The target was the cell division protein FtsK from Bacillales, possibly a single domain of it: MKQEPAHHSSDELLEEVSYFVVHQGSASTSMIQRRYHIGYNRAARLMDMLEERGIVSEAVGTKPRHVLVSEESLEEIYGA

The starting antibody Fv, numbered sequentially along each chain, was: VH: EVQLVESGGGLVQPGGSLRLSCAASGFTFSIFVMHWVRQAPGKGLEWVSAITGIKKQTYYADSVKGRFTISRDNSKNTLYLQMNSLRAEDTAVYYCARGNYGDPSSDDYGTVWGQGTLVTVSS VL: DIQMTQSPSSLSASVGDRVTITCQASQDIDDFLNWYQQKPGKAPKLLIYDASNLQTGVPSRFSGSGSGTDFTFTISSLQPEDIATYYCQQDDELPLTFGQGTKVEIK

Backbone model:
């Protein structure tokens, strides 16, 4: 059973970033940083959230993450 | 108020070990990337290590890889640095830091540093 | 690793002077560059993030500019309380790296 993230830890970019990485087919902190003009710390936290939700694979050093879900799955996760 | 308080520094001989602690309060510790940064006497800042909040993924500077271990206990709001095989060049003030979030509209905005703890490695 | 080269290593200026510090990255870091102030015996304090954004509560006399590899930090009118060492720091990739610092003094 996957843990849900803490309610207060949500990031307003999380949904948008989820669609972005799924569309790109891979994810890295550098991709997120450059796309949204955010620093390493926020990008790394977003990556942690994506991994916790099963959207991206576990870390292997600093290599790009694999995307584990489809856009359809994201619509189920975020609704509407 | 957000606070970070380091402890565990001291005098140790080369080849020895120390464990540093950083007690966090005033924020949701478990979600933040945490860092150790050190500063040798009279020198500049050097990043040492980072650990992510949720998945606890760890990263190290090459100068400490294999000798230092960063960890955290999210239930105790505490960050740790286990330092083994210490060398004279590890002598520094060690700071724990919560990195800059970079969004002024967020409660998580800004960088927070502890006041540091001194580690002296000397024979 | 990304090397950060600051210039100058130290400077002396009078109260009211414009002070300029430069920072050069060994590779393109976009705008992922922060500026810190450190006073003796204190932890560093963030002044500028993402090359040009002023941290909340930081006086407007501090500013930053640049992108890519070349960055500039400016104090428009130096004040006595600005005596400190200033560091640039990239957060484009790990390991995070700092410039060597610039010591600013009042003459």
């Amino acid at each position: 059973m996957k843990q849900e993230p803490a309610h207060h830890s949500s990031d307003e970019l999380l949904e948008e970033v989820s669609y972005f990485v799924v569309h790109q087919g891979s994810a890295s902190t550098s991709m997120i940083q450059r796309r949204y003009h955010i620093g390493y710390n926020r990008a790394a936290r977003l990556m942690d959230m994506l991994e916790e939700r099963g959207i991206v694979s576990e870390a292997v050093g600093t290599k790009p993450r694999h995307v584990l879900v489809s856009e359809e799955s994201l619509e189920e996760i975020y609704g509407a | 108020e957000v606070q970070l308080v380091e402890s565990g520094g001291g005098l140790v001989q080369p080849g020895g070990s120390l464990r540093l602690s950083c007690a966090a309060s005033g924020f949701t510790f478990s979600i933040f990337v945490m860092h150790w940064v050190r500063q040798a006497p009279g020198k500049g800042l050097e990043w040492v290590s980072a650990i992510t909040g949720i998945k606890k993924q760890t990263y190290y500077a090459d100068s400490v890889k294999g000798r230092f271990t960063i960890s955290r206990d999210n239930s105790k709001n505490t960050l740790y640095l286990q330092m083994n095989s210490l060398r004279a060049e590890d002598t520094a003030v060690y700071y724990c830091a919560r990195g800059n979030y970079g969004d002024p509209s967020s409660d998580d905005y800004g960088t927070v540093w502890g006041q540091g703890t001194l580690v002296t490695v000397s024979s | 690793d990304i090397q950060m080269t600051q210039s100058p290593s130290s400077l002396s200026a009078s109260v009211g002077d414009r002070v300029t510090i430069t920072c050069q990255a060994s590779q393109d870091i976009d705008d992922f560059l922060n500026w810190y102030q450190q006073k003796p015996g204190k932890a560093p304090k963030l002044l500028i993030y993402d090359a040009s954004n002023l941290q909340t509560g930081v006086p407007s006399r501090f500013s930053g500019s640049g992108s890519g590899t070349d960055f500039t930090f400016t104090i428009s009118s130096l004040q006595p309380e600005d005596i400190a060492t200033y560091y640039c720091q990239q957060d484009d990739e790990l390991p995070l790296t700092f410039g060597q610092g610039t010591k600013v003094e009042i003459k």

All structures and binding outcomes here were computed, not measured.

The first trial made heavy-chain G53->Y + D103->E. G53 had hydrogen-bonded to target D48 through its backbone, and D103 had formed a salt bridge with target R42 while lying near the like-charged E12. Predicted affinity decreased sharply. The variant could not be placed reliably on the target, perhaps because a ring did not fit where glycine had been, and the starting antibody remained the working design.

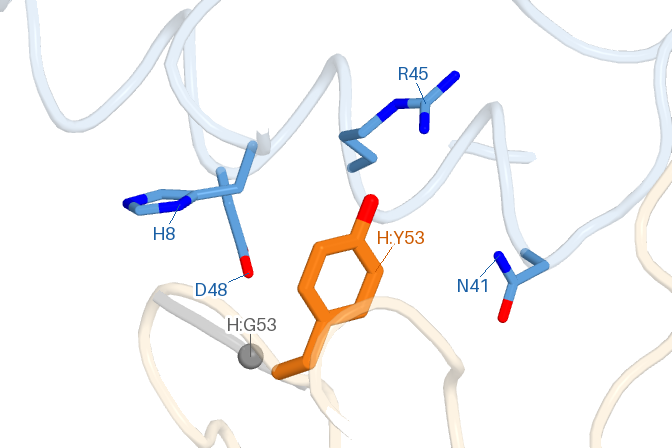
Heavy-chain G53->Y near target H8, N41, R45 and D48, with the old side chain in gray, the new one in orange and the target in blue. Each close-up shows one of several predicted models, with close polar atoms joined by dashes; the text counts only contacts that most of the models share.

Light-chain D50->Y + D92->L came next. D50 had only grazed target H37 and G39, while D92 had a salt bridge to target R34. Predicted affinity increased, and this became the working design. Y50 packed against H37 and I38 and hydrogen-bonded to the backbone of H37 and G39, and L92 lay against target S30, Q33 and R34. Together, these broader contacts probably outweighed the lost charge pair.

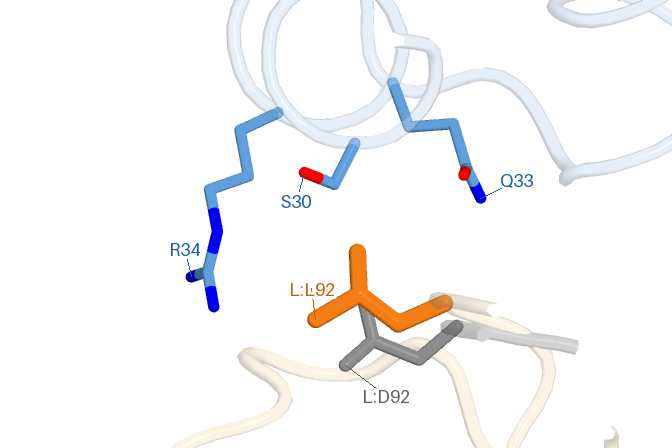
Light-chain D92->L beside target S30, Q33 and R34.

Heavy-chain Y59->S + G99->R replaced a tyrosine resting on target G61 and T62 and a glycine that brushed target N41. The result was a large decrease in predicted affinity. S59 kept no lasting contact, and R99 still only brushed N41. Serine was probably too short to cover the target loop, while arginine added bulk without finding a partner.

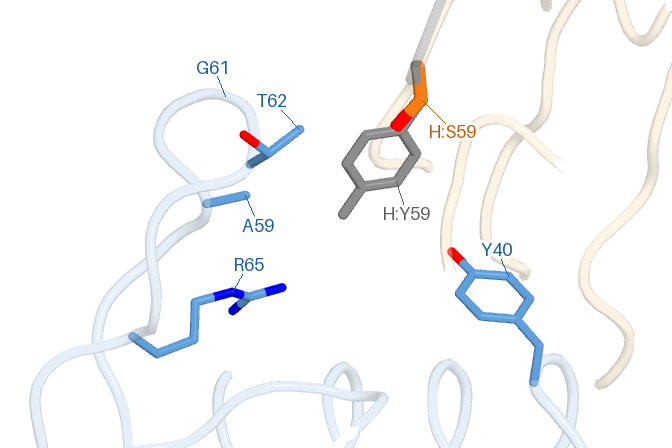
Heavy-chain Y59->S with target Y40, A59, G61, T62 and R65.

In heavy-chain I31->L + T52->I, the original isoleucine had packed on target H7 and R45, and the threonine had packed on and hydrogen-bonded to target D48. Predicted affinity decreased steeply. L31 retained only H7, I52 hardly reached D48, and heavy-chain I54 lost its backbone bond to that aspartate. Removing a hydroxyl from beside a carboxylate was a likely cost.

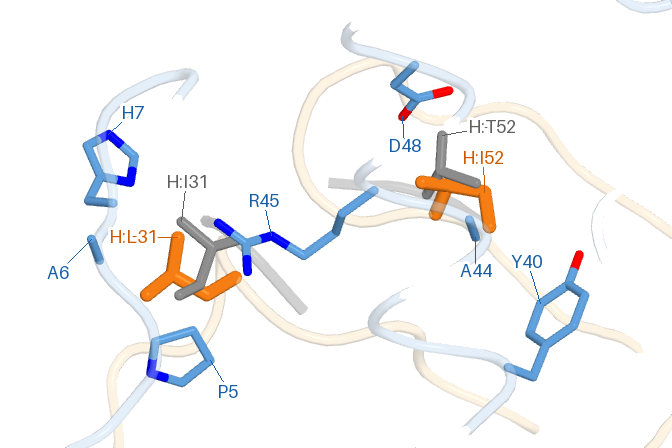
Heavy-chain I31->L + T52->I near target H7, Y40, A44, R45 and D48.

The next trial combined heavy-chain G99->F + light-chain D91->R. G99 had scarcely touched target N41, whereas D91 had hydrogen bonds involving its own backbone with target Q33 and the backbone of target Y40. Predicted affinity decreased greatly. The binder shifted, F99 found no steady partner, R91 kept only the Q33 bond, and heavy-chain H35 and N100 lost their bonds to N41. The larger side chains may have crowded this central patch.

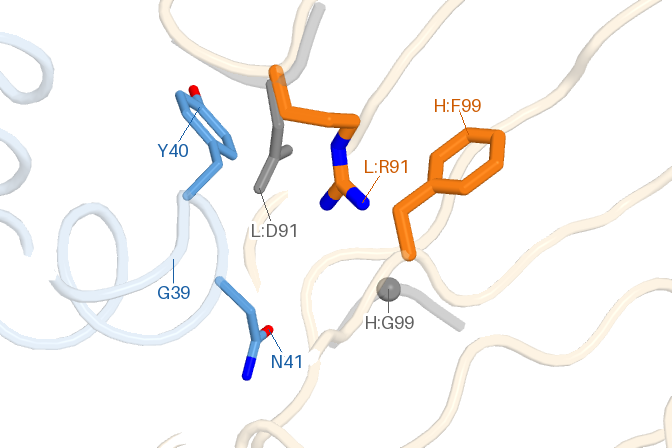
Heavy-chain G99->F + light-chain D91->R around target G39, Y40 and N41.

Light-chain I29->S + D30->L altered two neighbors of target R34, which I29 had touched lightly and D30 had held through packing and a salt bridge. A large decrease in predicted affinity followed. L30 still packed on R34, but S29 drew away and light-chain D28 lost its backbone bond to the arginine. R34 probably needed this acidic partner, though removing isoleucine may also have loosened the loop.

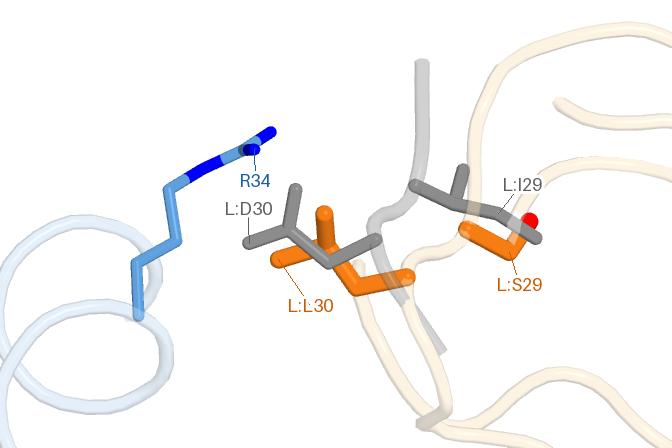
Light-chain I29->S + D30->L next to target R34.

Heavy-chain G53->V + light-chain L94->V changed a glycine now barely in contact with target D48 and a leucine packed on target Y40. Predicted affinity decreased. V53 gained packing on target R45 and a backbone bond to D48, and V94 stayed on Y40. Elsewhere, heavy-chain H35 lost its bond to target N41 and Y101 left target R42, so the local gains may have disturbed the wider fit.

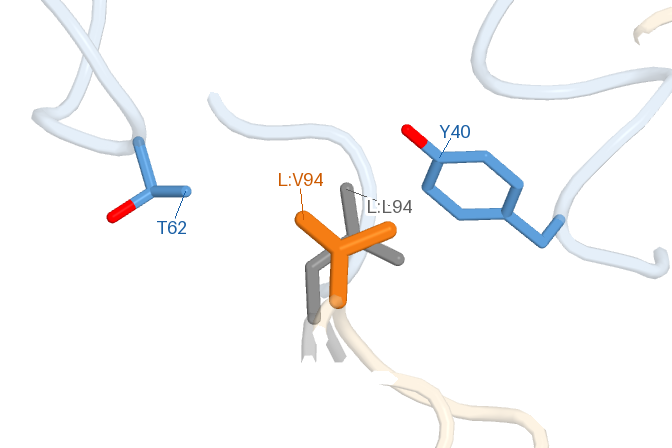
Light-chain L94->V beside target Y40 and T62.

Heavy-chain V33->I + I54->L made two conservative swaps. V33 had sat on target N41, and I54 had packed among target H7, H8, D48 and M49, with a backbone bond to D48. Predicted affinity decreased by a wide margin. I33 additionally reached target A44, while L54 traded the histidines for target E52. Side-chain shape may have mattered, but these modest changes did not explain so large a loss.

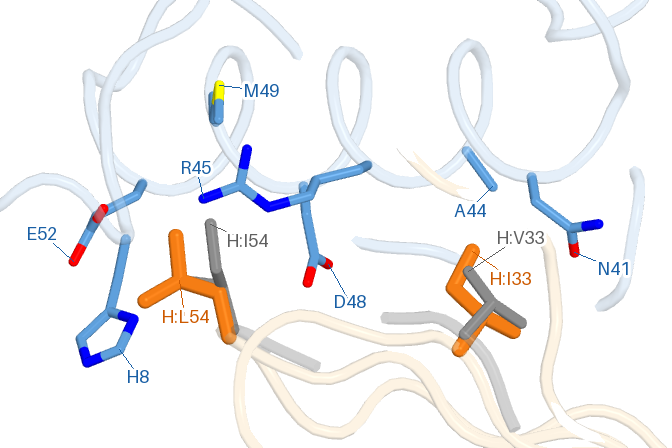
Heavy-chain V33->I + I54->L among target H8, N41, A44, D48, M49 and E52.

Heavy-chain I31->Y + D107->G replaced the isoleucine on target H7 and R45 and an aspartate with no persistent target contact. Predicted affinity increased, and both mutations entered the working design. Y31 packed on target H8 and R45, and heavy-chain T28 also met H8. An aromatic face suits histidine and arginine, which may explain the gain, although G107, still out of contact, could have helped through the shape or charge of its loop.

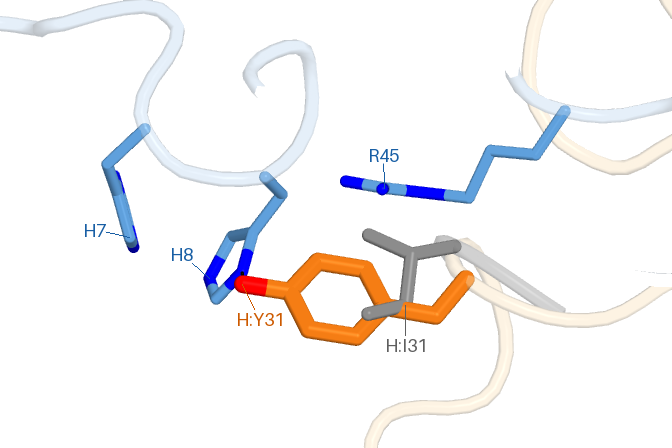
Heavy-chain I31->Y with target H7, H8 and R45.

Heavy-chain Y31->I + K55->F took that ring off target H8 and R45 and replaced a lysine that had packed on target D48 and E51, with a backbone bond to D48. Predicted affinity decreased sharply. I31 made only glancing contacts, and F55 packed on D48 and E52 without the backbone bond. Lysine probably suited this acidic helix better, but the reversion at 31 may have shared the blame.

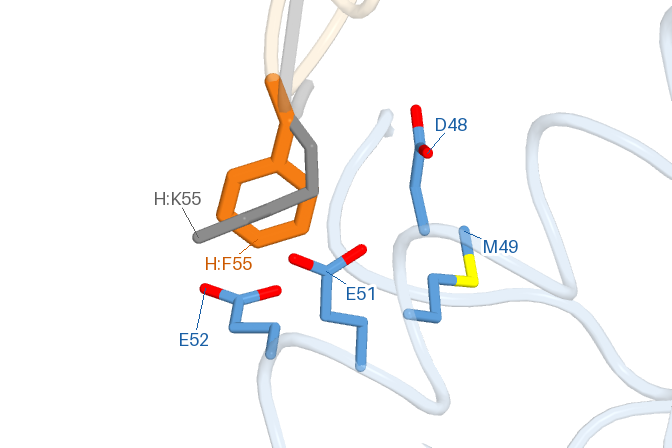
Heavy-chain K55->F against target D48, M49, E51 and E52.

Heavy-chain G107->D + light-chain Y50->D restored two starting residues. G107 had no regular target contact, while Y50 had packed on target H37 and I38 and bonded to the backbone of target G39. This brought a decrease in predicted affinity. D107 remained out of contact and D50 barely reached H37. Losing the tyrosine was the more visible cause, though an indirect effect at 107 remained possible.

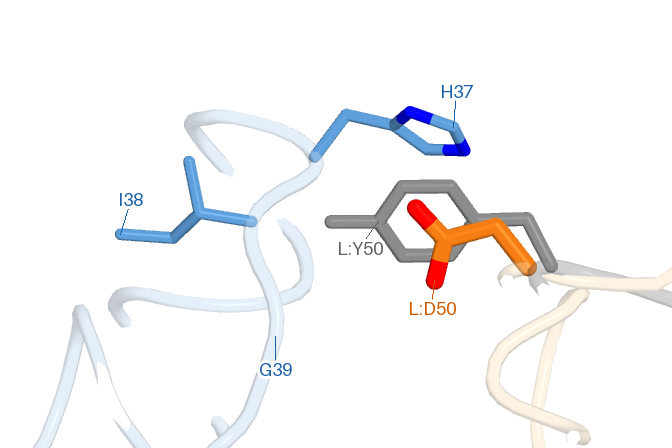
Light-chain Y50->D near target H37, I38 and G39.

In heavy-chain Y59->F + light-chain L92->K, the tyrosine had covered target G61 and T62, and the leucine had covered target S30, Q33 and R34. Predicted affinity decreased substantially. The binder moved, F59 only skimmed target Y40, and K92 had just a backbone bond to Q33. Lysine may have been repelled by R34, and the tyrosine hydroxyl may also have mattered.

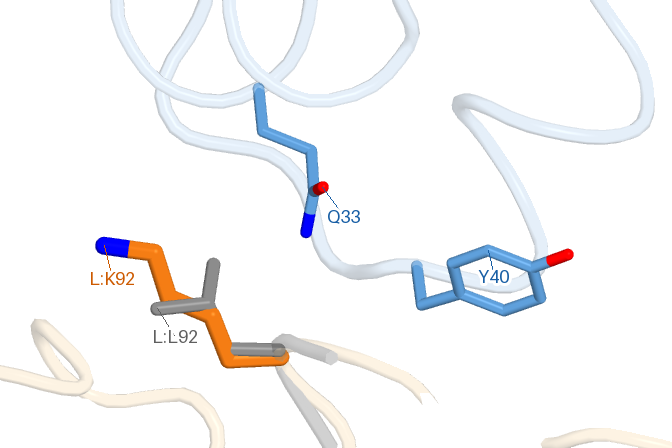
Light-chain L92->K with target Q33 and Y40, the old binder laid onto the new pose.

Light-chain F32->M + L92->E changed two residues packed on target Q33 and R34, with F32 also touching target H37 and L92 target S30. Again there was a large decrease in predicted affinity. M32 lay on H37 and I38 instead, and E92 formed a hydrogen bond to S30 and a salt bridge to R34. Those polar links apparently could not replace the packing lost from Q33 and R34.

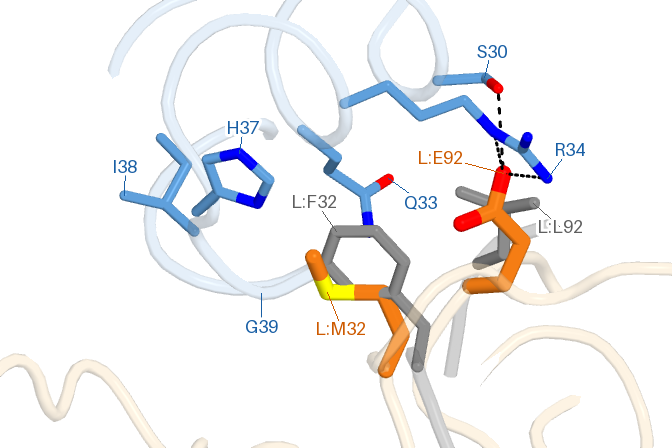
Light-chain F32->M + L92->E along target S30, Q33, R34, H37, I38 and G39.

Heavy-chain Y31->K + Y59->P removed the rings lying on target H8 and R45 and on target G61 and T62, respectively. Predicted affinity decreased. K31 kept only H8, P59 just grazed target Y40, and the binder shifted, with heavy-chain I54 and K55 losing their backbone bonds to target D48. Lysine was probably a poor neighbor for R45, and proline may have distorted its strand.

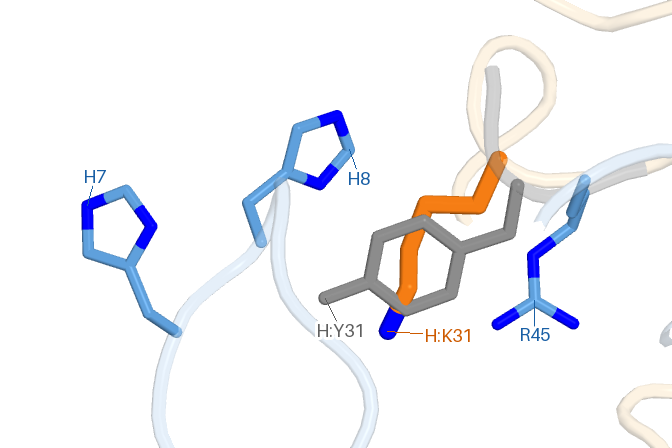
Heavy-chain Y31->K beside target H7, H8 and R45.

Heavy-chain I54->Y + light-chain F32->N affected both flanks of the interface. I54 had packed on target D48 and M49 and bonded to D48 through its backbone, while F32 had rested on target Q33, R34 and H37. Predicted affinity decreased steeply, and no dependable binding arrangement emerged. Tyrosine may have been the wrong shape at 54, and asparagine too small and polar at 32.

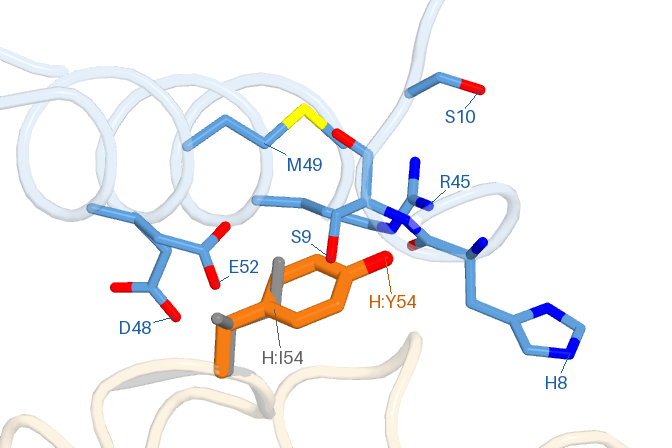
Heavy-chain I54->Y near target H8, R45, D48, M49 and E52, the variant laid onto the earlier design's pose.

Heavy-chain N100->V + G102->A changed residues in faint contact with target N41 and R42, respectively. The outcome was a decrease in predicted affinity. V100 gained a backbone bond to N41, and A102 stayed at the fringe of R42. The contacts did not account for the loss, which might have reflected strain in the loop.

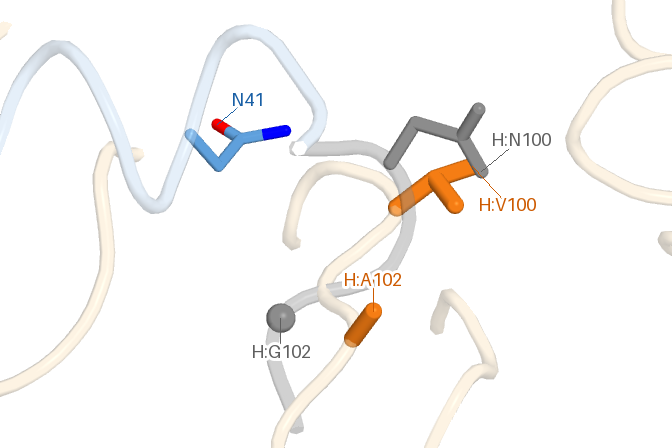
Heavy-chain N100->V + G102->A near target N41.

The best design therefore carried heavy-chain I31->Y + D107->G and light-chain D50->Y + D92->L. It had a confidently modelled interface and a large increase in predicted affinity over the start: VH: EVQLVESGGGLVQPGGSLRLSCAASGFTFSYFVMHWVRQAPGKGLEWVSAITGIKKQTYYADSVKGRFTISRDNSKNTLYLQMNSLRAEDTAVYYCARGNYGDPSSGDYGTVWGQGTLVTVSS VL: DIQMTQSPSSLSASVGDRVTITCQASQDIDDFLNWYQQKPGKAPKLLIYYASNLQTGVPSRFSGSGSGTDFTFTISSLQPEDIATYYCQQDLELPLTFGQGTKVEIK

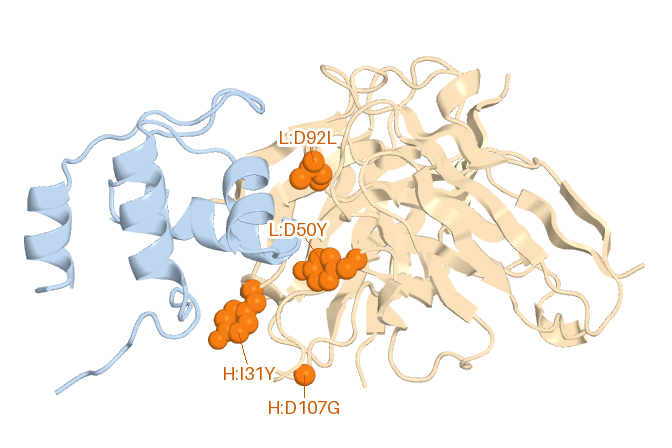
The final complex, with the target in pale blue, the binder in pale orange and the side chains that differ from the start as orange spheres.

The predictions favored broad packing combined with a few well-placed polar groups, although paired mutations left each position's share uncertain. On the heavy chain, they favored aromatic Y31 on target H8 and R45, Y59 on target G61 and T62, and compact V33 on target Y40 and N41. Target D48 was best served by the hydroxyl of T52 and the backbones of I54 and K55, with the isoleucine reaching target M49 and the lysine target E51.

On the light chain, they favored aromatic F32 and Y50 around target H37, nonpolar L92 across target S30, Q33 and R34, and acidic D30 to pair with R34. D91 held target Q33 through its backbone, and L94 covered target Y40. The predictions argued against enlarging heavy-chain G53 or G99, stripping away the aromatic rings, placing positive charges beside the target's arginines, or trading the packing at light-chain 92 for a salt bridge.